# Exploring a minibinder interface with mycothiol acetyltransferase

The target is mycothiol acetyltransferase from the Terrabacteria group, possibly a single domain of it.

Target sequence: MKTGCEYRIRPFVDADHSWAAALLTEYWGSCVIATRGRLVDAMSLPALVAVDGGGDESVGLVTYEMRSDECEIVTLNSLRPREGIGRALLTAVMGRAREAGASRVWLITTNDNVPAIRFYQGAGFRIVAIHRDAVTAARRLKPEIPLFGEGGTPIKDEIELELKVGL

Starting minibinder: MRQIWTFKVKFEGEYAEVVYYYESGDKRISREEKSKNREFYEAMRSFLESFKDEENARISIEREGDYLIIRIEVE

A model of the two together, with the target as the first chain:
Amino acid sequence: MKTGCEYRIRPFVDADHSWAAALLTEYWGSCVIATRGRLVDAMSLPALVAVDGGGDESVGLVTYEMRSDECEIVTLNSLRPREGIGRALLTAVMGRAREAGASRVWLITTNDNVPAIRFYQGAGFRIVAIHRDAVTAARRLKPEIPLFGEGGTPIKDEIELELKVGL
Amino acid sequence: MRQIWTFKVKFEGEYAEVVYYYESGDKRISREEKSKNREFYEAMRSFLESFKDEENARISIEREGDYLIIRIEVE
């Protein structure tokens, strides 16, 4: 069955706070994200919200951080998988990065998160680094990180993916 | 602030059943995880090695019935 759902992407506003905090806590165990040896409060970052075109229902969230001439996607969540919400959020972040003069958009996922790796590669991202055992160190900073993913795969490495921002 | 990681592990055939506890101040985490034995050993070795330069770390390993109890305490 095919629905004609359209999603609008808009900036995060104060009214989104409680919804976003609950979403991030449910998905990540807290609003604090461990990435590349840092703890980042995702609720303090710029964010975009995906909204169902027929109503005011928030159905996706992306948080990102501009540092130097780079844009890091810190979290990306879709409440309705395979409906294009993740791709719409990603396209919007690419636009923000371009406007800010960033040379690349990058993210960190973990070695067990094959669906995320597949999603970003399908969007044109490339793996540019594997940070061996970086999750083991991150777990000391964020104890909510599980030892194992699906199928019992140890969660131990950070996988860095990037997409260069065009001229 | 004092941090305590506790892994209570029972080996059942080819797999390890792990009950994970963490505490620091008022923060408490409890979770159950499962993996193959070799995957458990690799993850645990990697985690323990991450404390090799931590002067305040105290690591103990004890057997309690069918469980292996691994505790790491950092002050």

All the structures and outcomes here are computed predictions, and none has been measured in an experiment.

## The binder's sheet and the target's loop

Is R31F an upgrade over the starting design, our parent sequence? No, it is predicted to be a sideways move, so the parent stays. The binder's R31, on its third strand, hydrogen-bonds to the backbone of the target's E144 and I145 and rests against P146. Phenylalanine cannot form those bonds, but this candidate's pose is too uncertain to show what makes up for them, if anything.

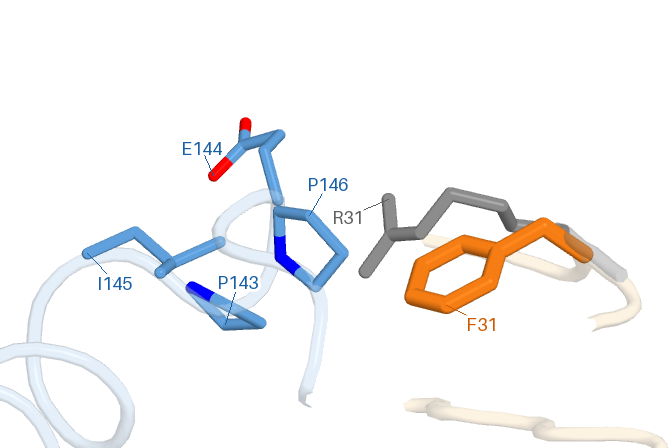
R31F beside the target's P143, E144, I145 and P146, with the old side chain in gray, the new one in orange and target residues in blue. The close-ups each come from a single predicted structure, whose polar contacts are dashed; some don't hold up in repeat predictions, and the text doesn't count them.

Where does a candidate with K27E and E39G land relative to the parent sequence? On par in the prediction, and neither replacement is kept. On the third strand, K27E turns a salt bridge with the target's E144 into a meeting of like charges. In the binder's helix, E39 lies against the target's P154, whereas glycine only grazes it and F148.

Elsewhere, the binder's F47 loses touch with the target's R140. The binder's R45 gains a salt bridge to the target's D133, while its E42 settles against the target's K156 but also nears the like-charged D133. Gains and losses may cancel.

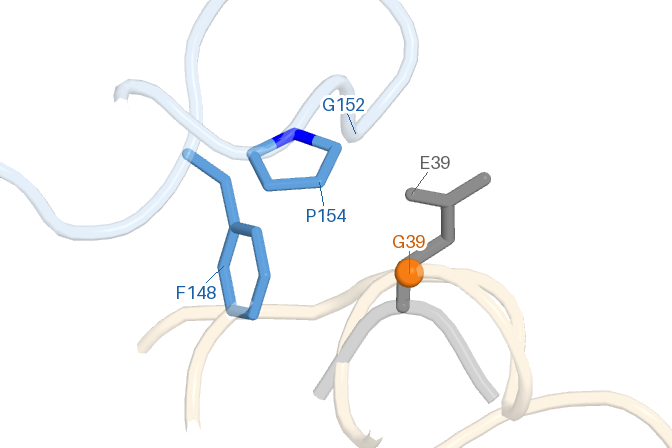
E39G near the target's F148, G152 and P154.

Would F7Y, I29D and F51H together hurt the binder's grip? Yes, they are expected to weaken binding, and they are dropped. In the parent, F7 on the first strand touches the target's L147, I29 on the third covers P143 and E144, and F51 in the helix lies against R140. Every replacement adds polarity, and the aspartate could repel the target's E144. With no reliable pose, none can be singled out.

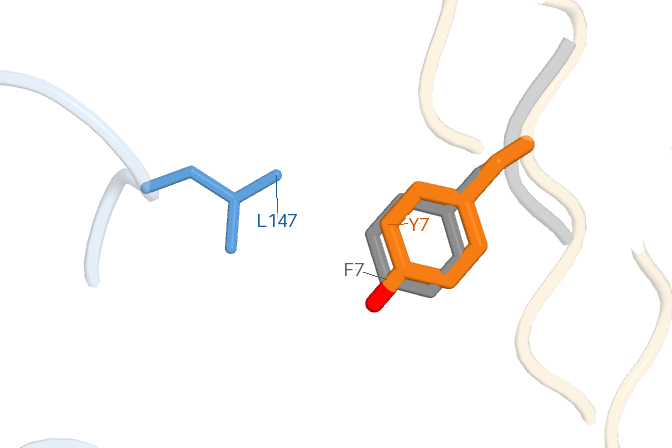
F7Y and the target's L147, with the candidate overlaid on the parent's pose.

After Y20Q and E54Q, does the binder hold the target more or less avidly? Apparently neither: predicted binding is unchanged, and the parent stays. The binder's Y20, on the second strand, hydrogen-bonds to the backbone of the target's P143. The pose shifts, and glutamine instead bonds to the backbone of the target's L147 and F148 and touches P146 and F148. E54Q, in a binder loop, gives up a salt bridge with the target's R140.

The binder's F7 and V18 now reach the target's F148, while its R31 loses its backbone bonds. This looks like one set of contacts traded for a comparable one.

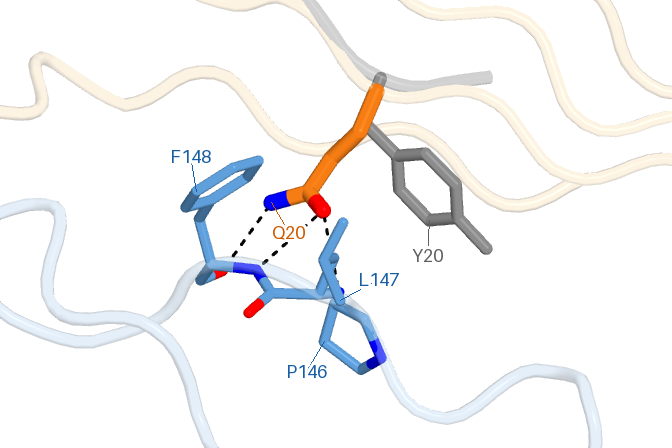
Y20Q by the target's P146, L147 and F148, with the parent overlaid on the new pose.

Do I29Y and S35M make the association less stable? Yes, the modelled association is less stable, so both are discarded. These third-strand positions sit directly on the target, I29 against P143 and E144, and S35 against F148. Larger side chains might crowd either spot, though there is no dependable structure to confirm it.

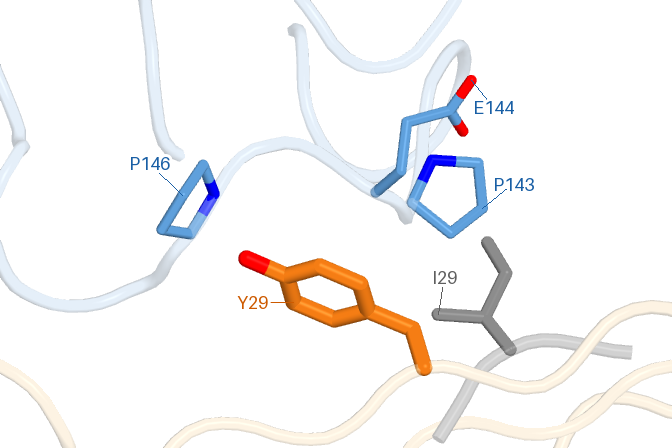
I29Y next to the target's P143, E144 and P146.

## Around the target's R140 and F148

Does the combination of Q3N, E39M and F51H raise, lower or preserve binding? It preserves predicted binding, and the parent sequence stands. The binder's Q3, on the first strand, only brushes the target's R140, while E39 meets P154 and F51 meets R140. The new contacts cannot be placed with confidence. Still, F51H appears here without a net loss, so it need not explain the earlier decline with F7Y and I29D.

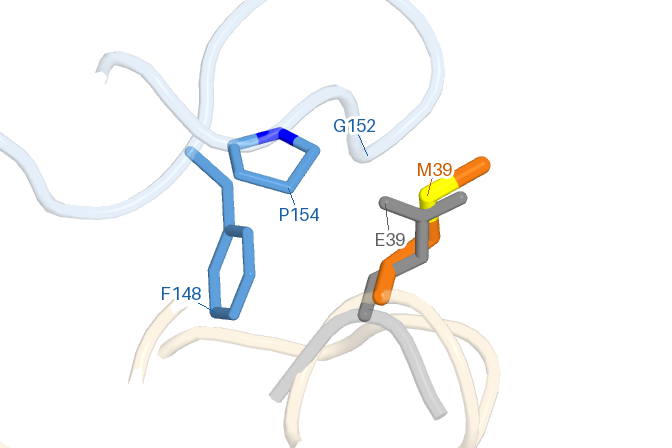
E39M near the target's F148, G152 and P154.

Is the set K27Y, S50D and F51Y an upgrade? No, it is a predicted downgrade and goes no further. Tyrosine cannot reproduce K27's salt bridge to the target's E144. In the binder's helix, S50 bonds to the target's R140 through its backbone, and F51 lies against the same arginine. An aspartate near an arginine sounds attractive, but charge pairing also needs suitable geometry, and the uncertain pose leaves the cause open.

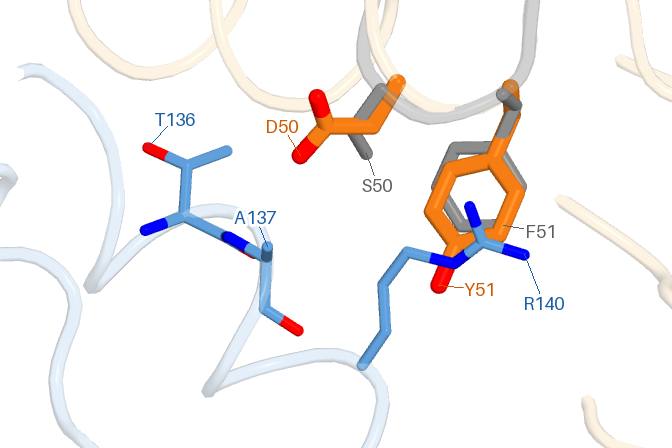
S50D and F51Y by the target's T136, A137 and R140, with the candidate overlaid on the parent's pose.

Where does a candidate with E33R, F40L and F47A land? Below the parent in predicted binding, so it is set aside. The binder's E33, on the third strand, lies along the target's P146, L147 and F148 and hydrogen-bonds to the backbone of the latter two. In the helix, F40 touches the target's F148, and F47 spans T136, R139 and R140. Reversing a charge while shrinking both aromatic side chains could disturb much of the interface, although no trustworthy pose emerges.

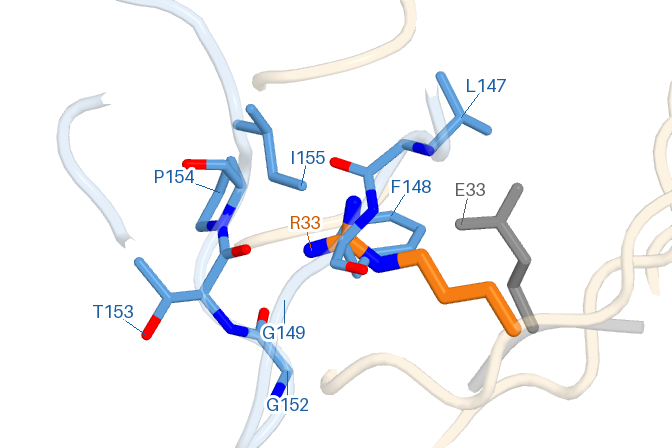
E33R near the target's L147, F148 and G152 to I155, with the candidate overlaid on the parent's pose.

Would K27F and F51E loosen the binder's grip? Yes, binding is computed to weaken, and the parent remains. The candidate gives up both the lysine that pairs with the target's E144 and the ring that lies on its R140. Glutamate could in principle pair with that arginine, but it offers less nonpolar surface. The model cannot settle on an arrangement, so that explanation is tentative.

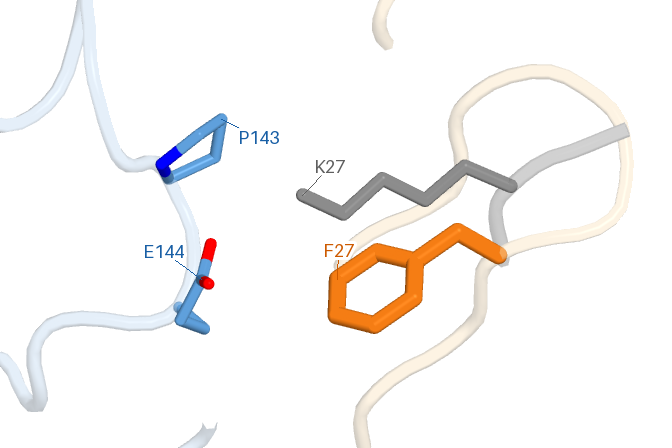
K27F beside the target's P143 and E144.

After E33A and F51M, does the binder bind more or less avidly? Less avidly, the prediction suggests, and neither is retained. Alanine has no side-chain group to take over E33's bonds to the backbone of the target's L147 and F148. Methionine swaps the flat ring against the target's R140 for a flexible chain. Either could matter, and the pose is unresolved.

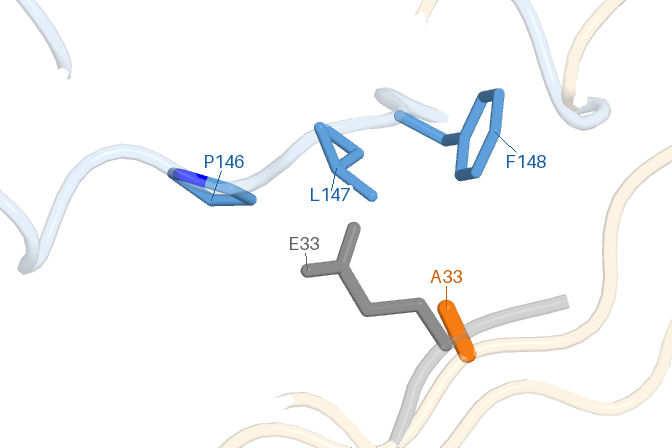
E33A by the target's P146, L147 and F148, with the candidate overlaid on the parent's pose.

Do W5Y, S50E and F51M destabilize the association? Yes, the complex is predicted to be less stable, leaving the parent in place. The binder's W5, on the first strand, joins S50 and F51 around the target's R140. Aromatic faces often suit arginine's flat, charged tip, so shrinking one ring and removing another plausibly loosens this cluster. No firm structure is available to check.

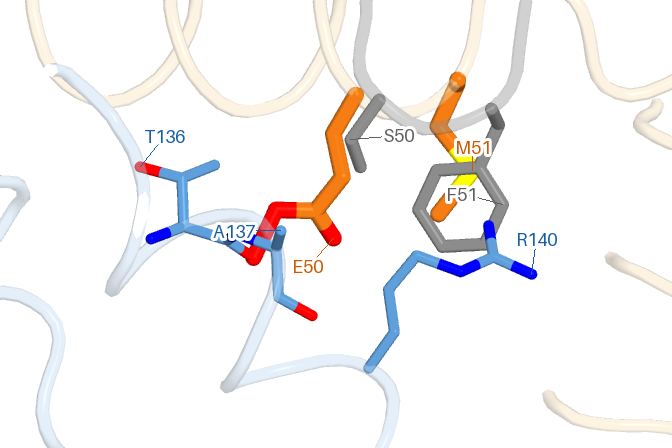
S50E and F51M near the target's T136, A137 and R140.

## The target's helix and the adjoining loop

Does F47Q raise, lower or preserve binding? It raises predicted binding by a large margin, and this candidate becomes the parent sequence. In the binder's helix, phenylalanine presses against the target's T136, R139 and R140 without hydrogen bonding. Glutamine keeps the contact with T136 and adds hydrogen bonds to that residue's backbone and to R139.

Since this replacement comes alone, it earns the credit. The likely reason is that this patch offers polar partners, which an amide can satisfy and a phenyl ring cannot.

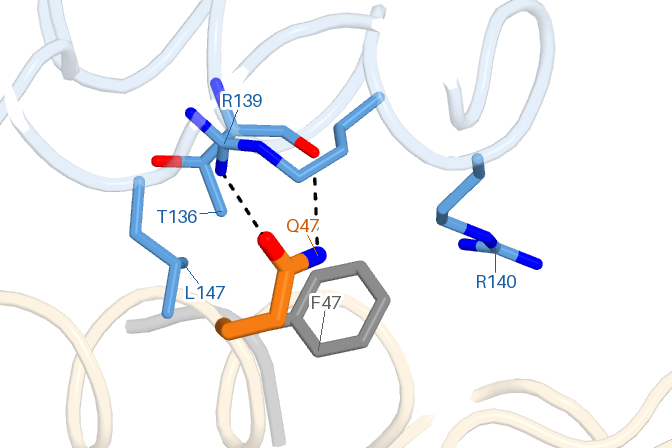
F47Q among the target's T136, R139, R140 and L147.

Is R31W an upgrade over the new parent? No, it is a large predicted downgrade and is dropped. Here the binder's R31 bonds to the backbone of the target's E144 and touches P146. Tryptophan may fit this loop poorly, though its placement is uncertain. Lost hydrogen bonding alone is an incomplete explanation, because R31F holds level in the starting design. Ring size or the different parent could matter.

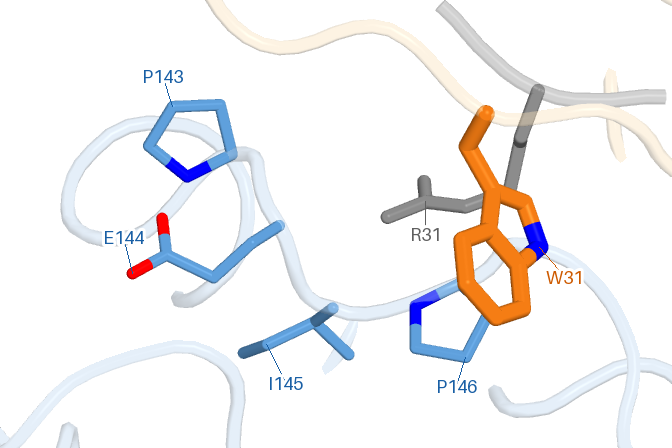
R31W alongside the target's P143, E144, I145 and P146.

Where does Q47R land relative to the parent sequence? Far below it in the prediction, so glutamine stays. The binder's Q47 bonds to the target's T136 and R139, and arginine would bring a longer, positive side chain close to R139 and R140. Repulsion is a reasonable inference, though there is no credible pose to show it. Polarity alone does not appear to be enough.

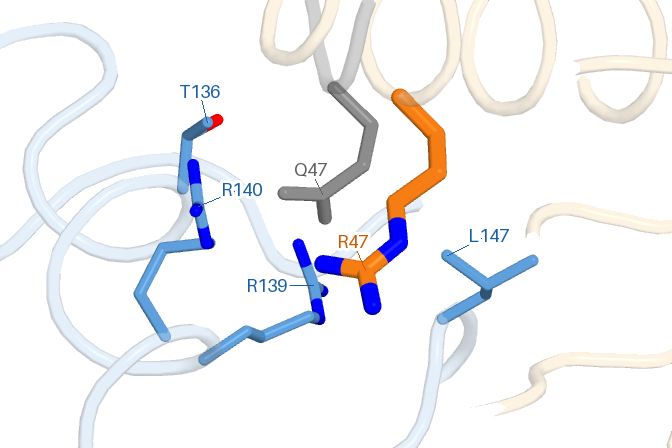
Q47R among the target's T136, R139, R140 and L147.

Would E42Q, S50D and F51Q hurt the binder's grip? Yes, they are expected to weaken it greatly, and none is carried forward. All lie in the binder's helix, where E42 has only glancing contact with the target's P154 and K156, and S50 and F51 engage R140. Disturbing the R140 cluster is a plausible cause, but the combined changes and doubtful pose prevent a firm assignment.

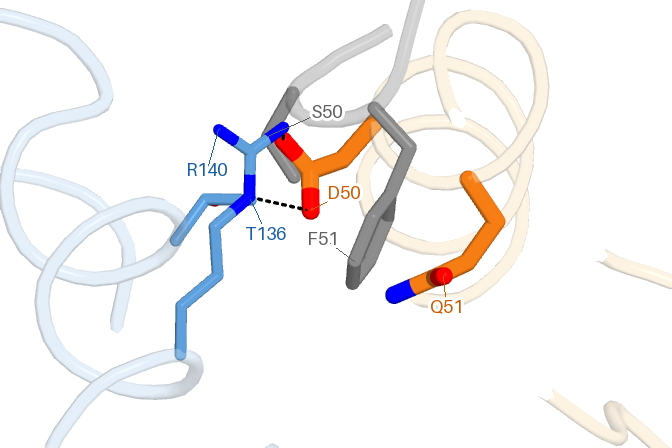
S50D and F51Q next to the target's T136 and R140.

## The target's stretch from P143 to P154

After Y22M and A43F, is binding more or less avid? Much less avid, by the prediction, so the parent is unchanged. The binder's Y22, on the second strand, rests on the target's P143, and A43, in the helix, touches F148. Methionine loses the ring-to-proline contact, while a rigid phenylalanine may be too bulky for alanine's place. Without a well-defined pose, both remain suspects.

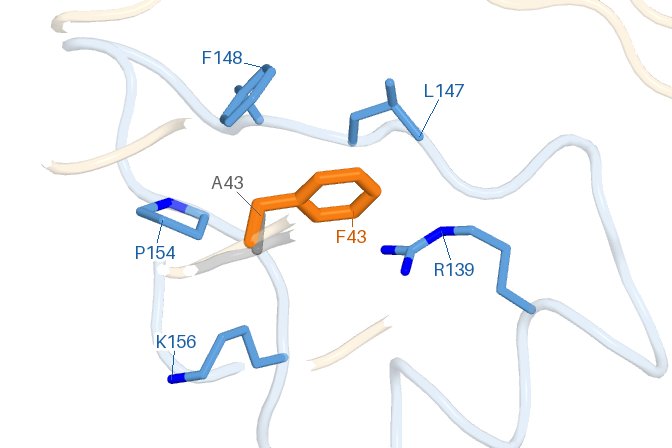
A43F near the target's R139, L147, F148, P154 and K156.

Do I29V and E39N make the association less stable? No, the modelled association becomes more stable, and both enter the parent sequence. Valine keeps isoleucine's contacts with the target's P143 and E144. Asparagine still touches the target's P154 and adds a hydrogen bond to the backbone of G152.

The binder's S35 also gains contact and a backbone bond with the target's G152, and its K27 now touches the target's P143. The bonding around G152 may explain the gain, though neither replacement is tested alone.

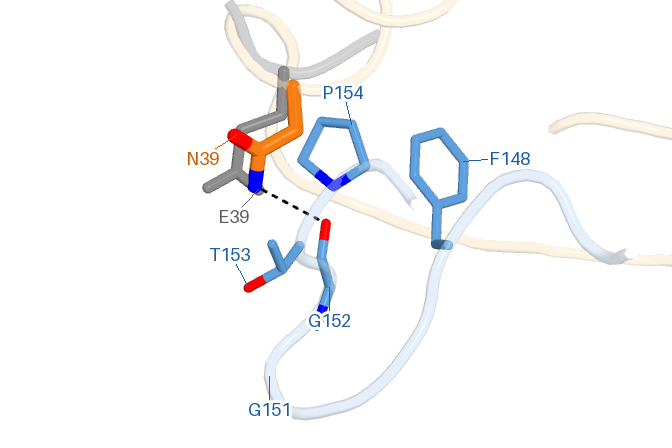
E39N beside the target's F148, G151, G152, T153 and P154.

Does the combination of K27E, V29I and A43L raise, lower or preserve binding? It raises predicted binding, and all are kept. Where alanine touches only the target's F148, leucine reaches L147, F148 and P154, plausibly filling a nonpolar gap. V29I restores the original residue, with the same target partners. K27E loses the contact with the target's P143 and replaces the E144 salt bridge with like charges, so the gain may come despite it.

Elsewhere, the binder's Y20 reaches the target's L147 and its S50 reaches A137. Its R31 leaves the target's P146 but bonds to the backbone of I145, and its E49 no longer sits close to the target's like-charged D133.

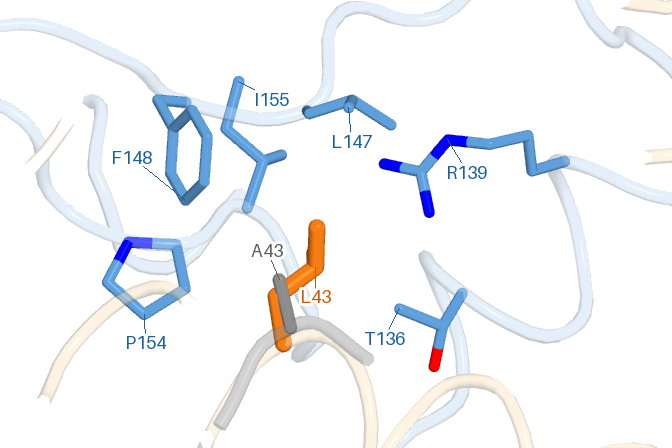
A43L among the target's T136, R139, L147, F148, P154 and I155.

## What the target wants from a binder

The best design overall carries K27E, E39N, A43L and F47Q. It is predicted to bind far better than the starting design, with a confidently modelled interface.

Final sequence: MRQIWTFKVKFEGEYAEVVYYYESGDERISREEKSKNRNFYELMRSQLESFKDEENARISIEREGDYLIIRIEVE

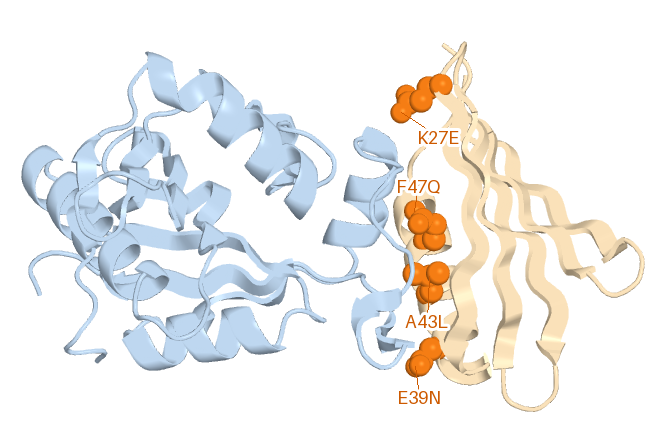
The final complex, with the target in pale blue, the binder in pale orange and side chains that differ from the start as orange spheres.

The predictions most clearly favor a neutral hydrogen-bonding side chain at binder position 47, facing the target's T136 and R139. Glutamine does far better there than phenylalanine or arginine. With less certainty, they favor leucine at binder position 43, against the target's L147, F148 and P154, and asparagine at 39 with serine at 35 to bond to the target's G152 backbone.

They also favor keeping the binder's W5, S50 and F51 around the target's R140, its E33 along the backbone of L147 and F148, and isoleucine or valine at 29 over P143 and E144. The binder's F7, Y22 and F40 supply further aromatic packing. Evidence for these positions comes from combined replacements, so their individual importance is uncertain. The starting salt bridges from the binder's K27 and E54 appear dispensable.

The predictions argue most directly against arginine at binder position 47 and tryptophan at 31. More tentatively, they disfavor phenylalanine at 43, aspartate or tyrosine at 29, acidic residues at 50, and replacing several of the binder's contacts with the target's R140 at once.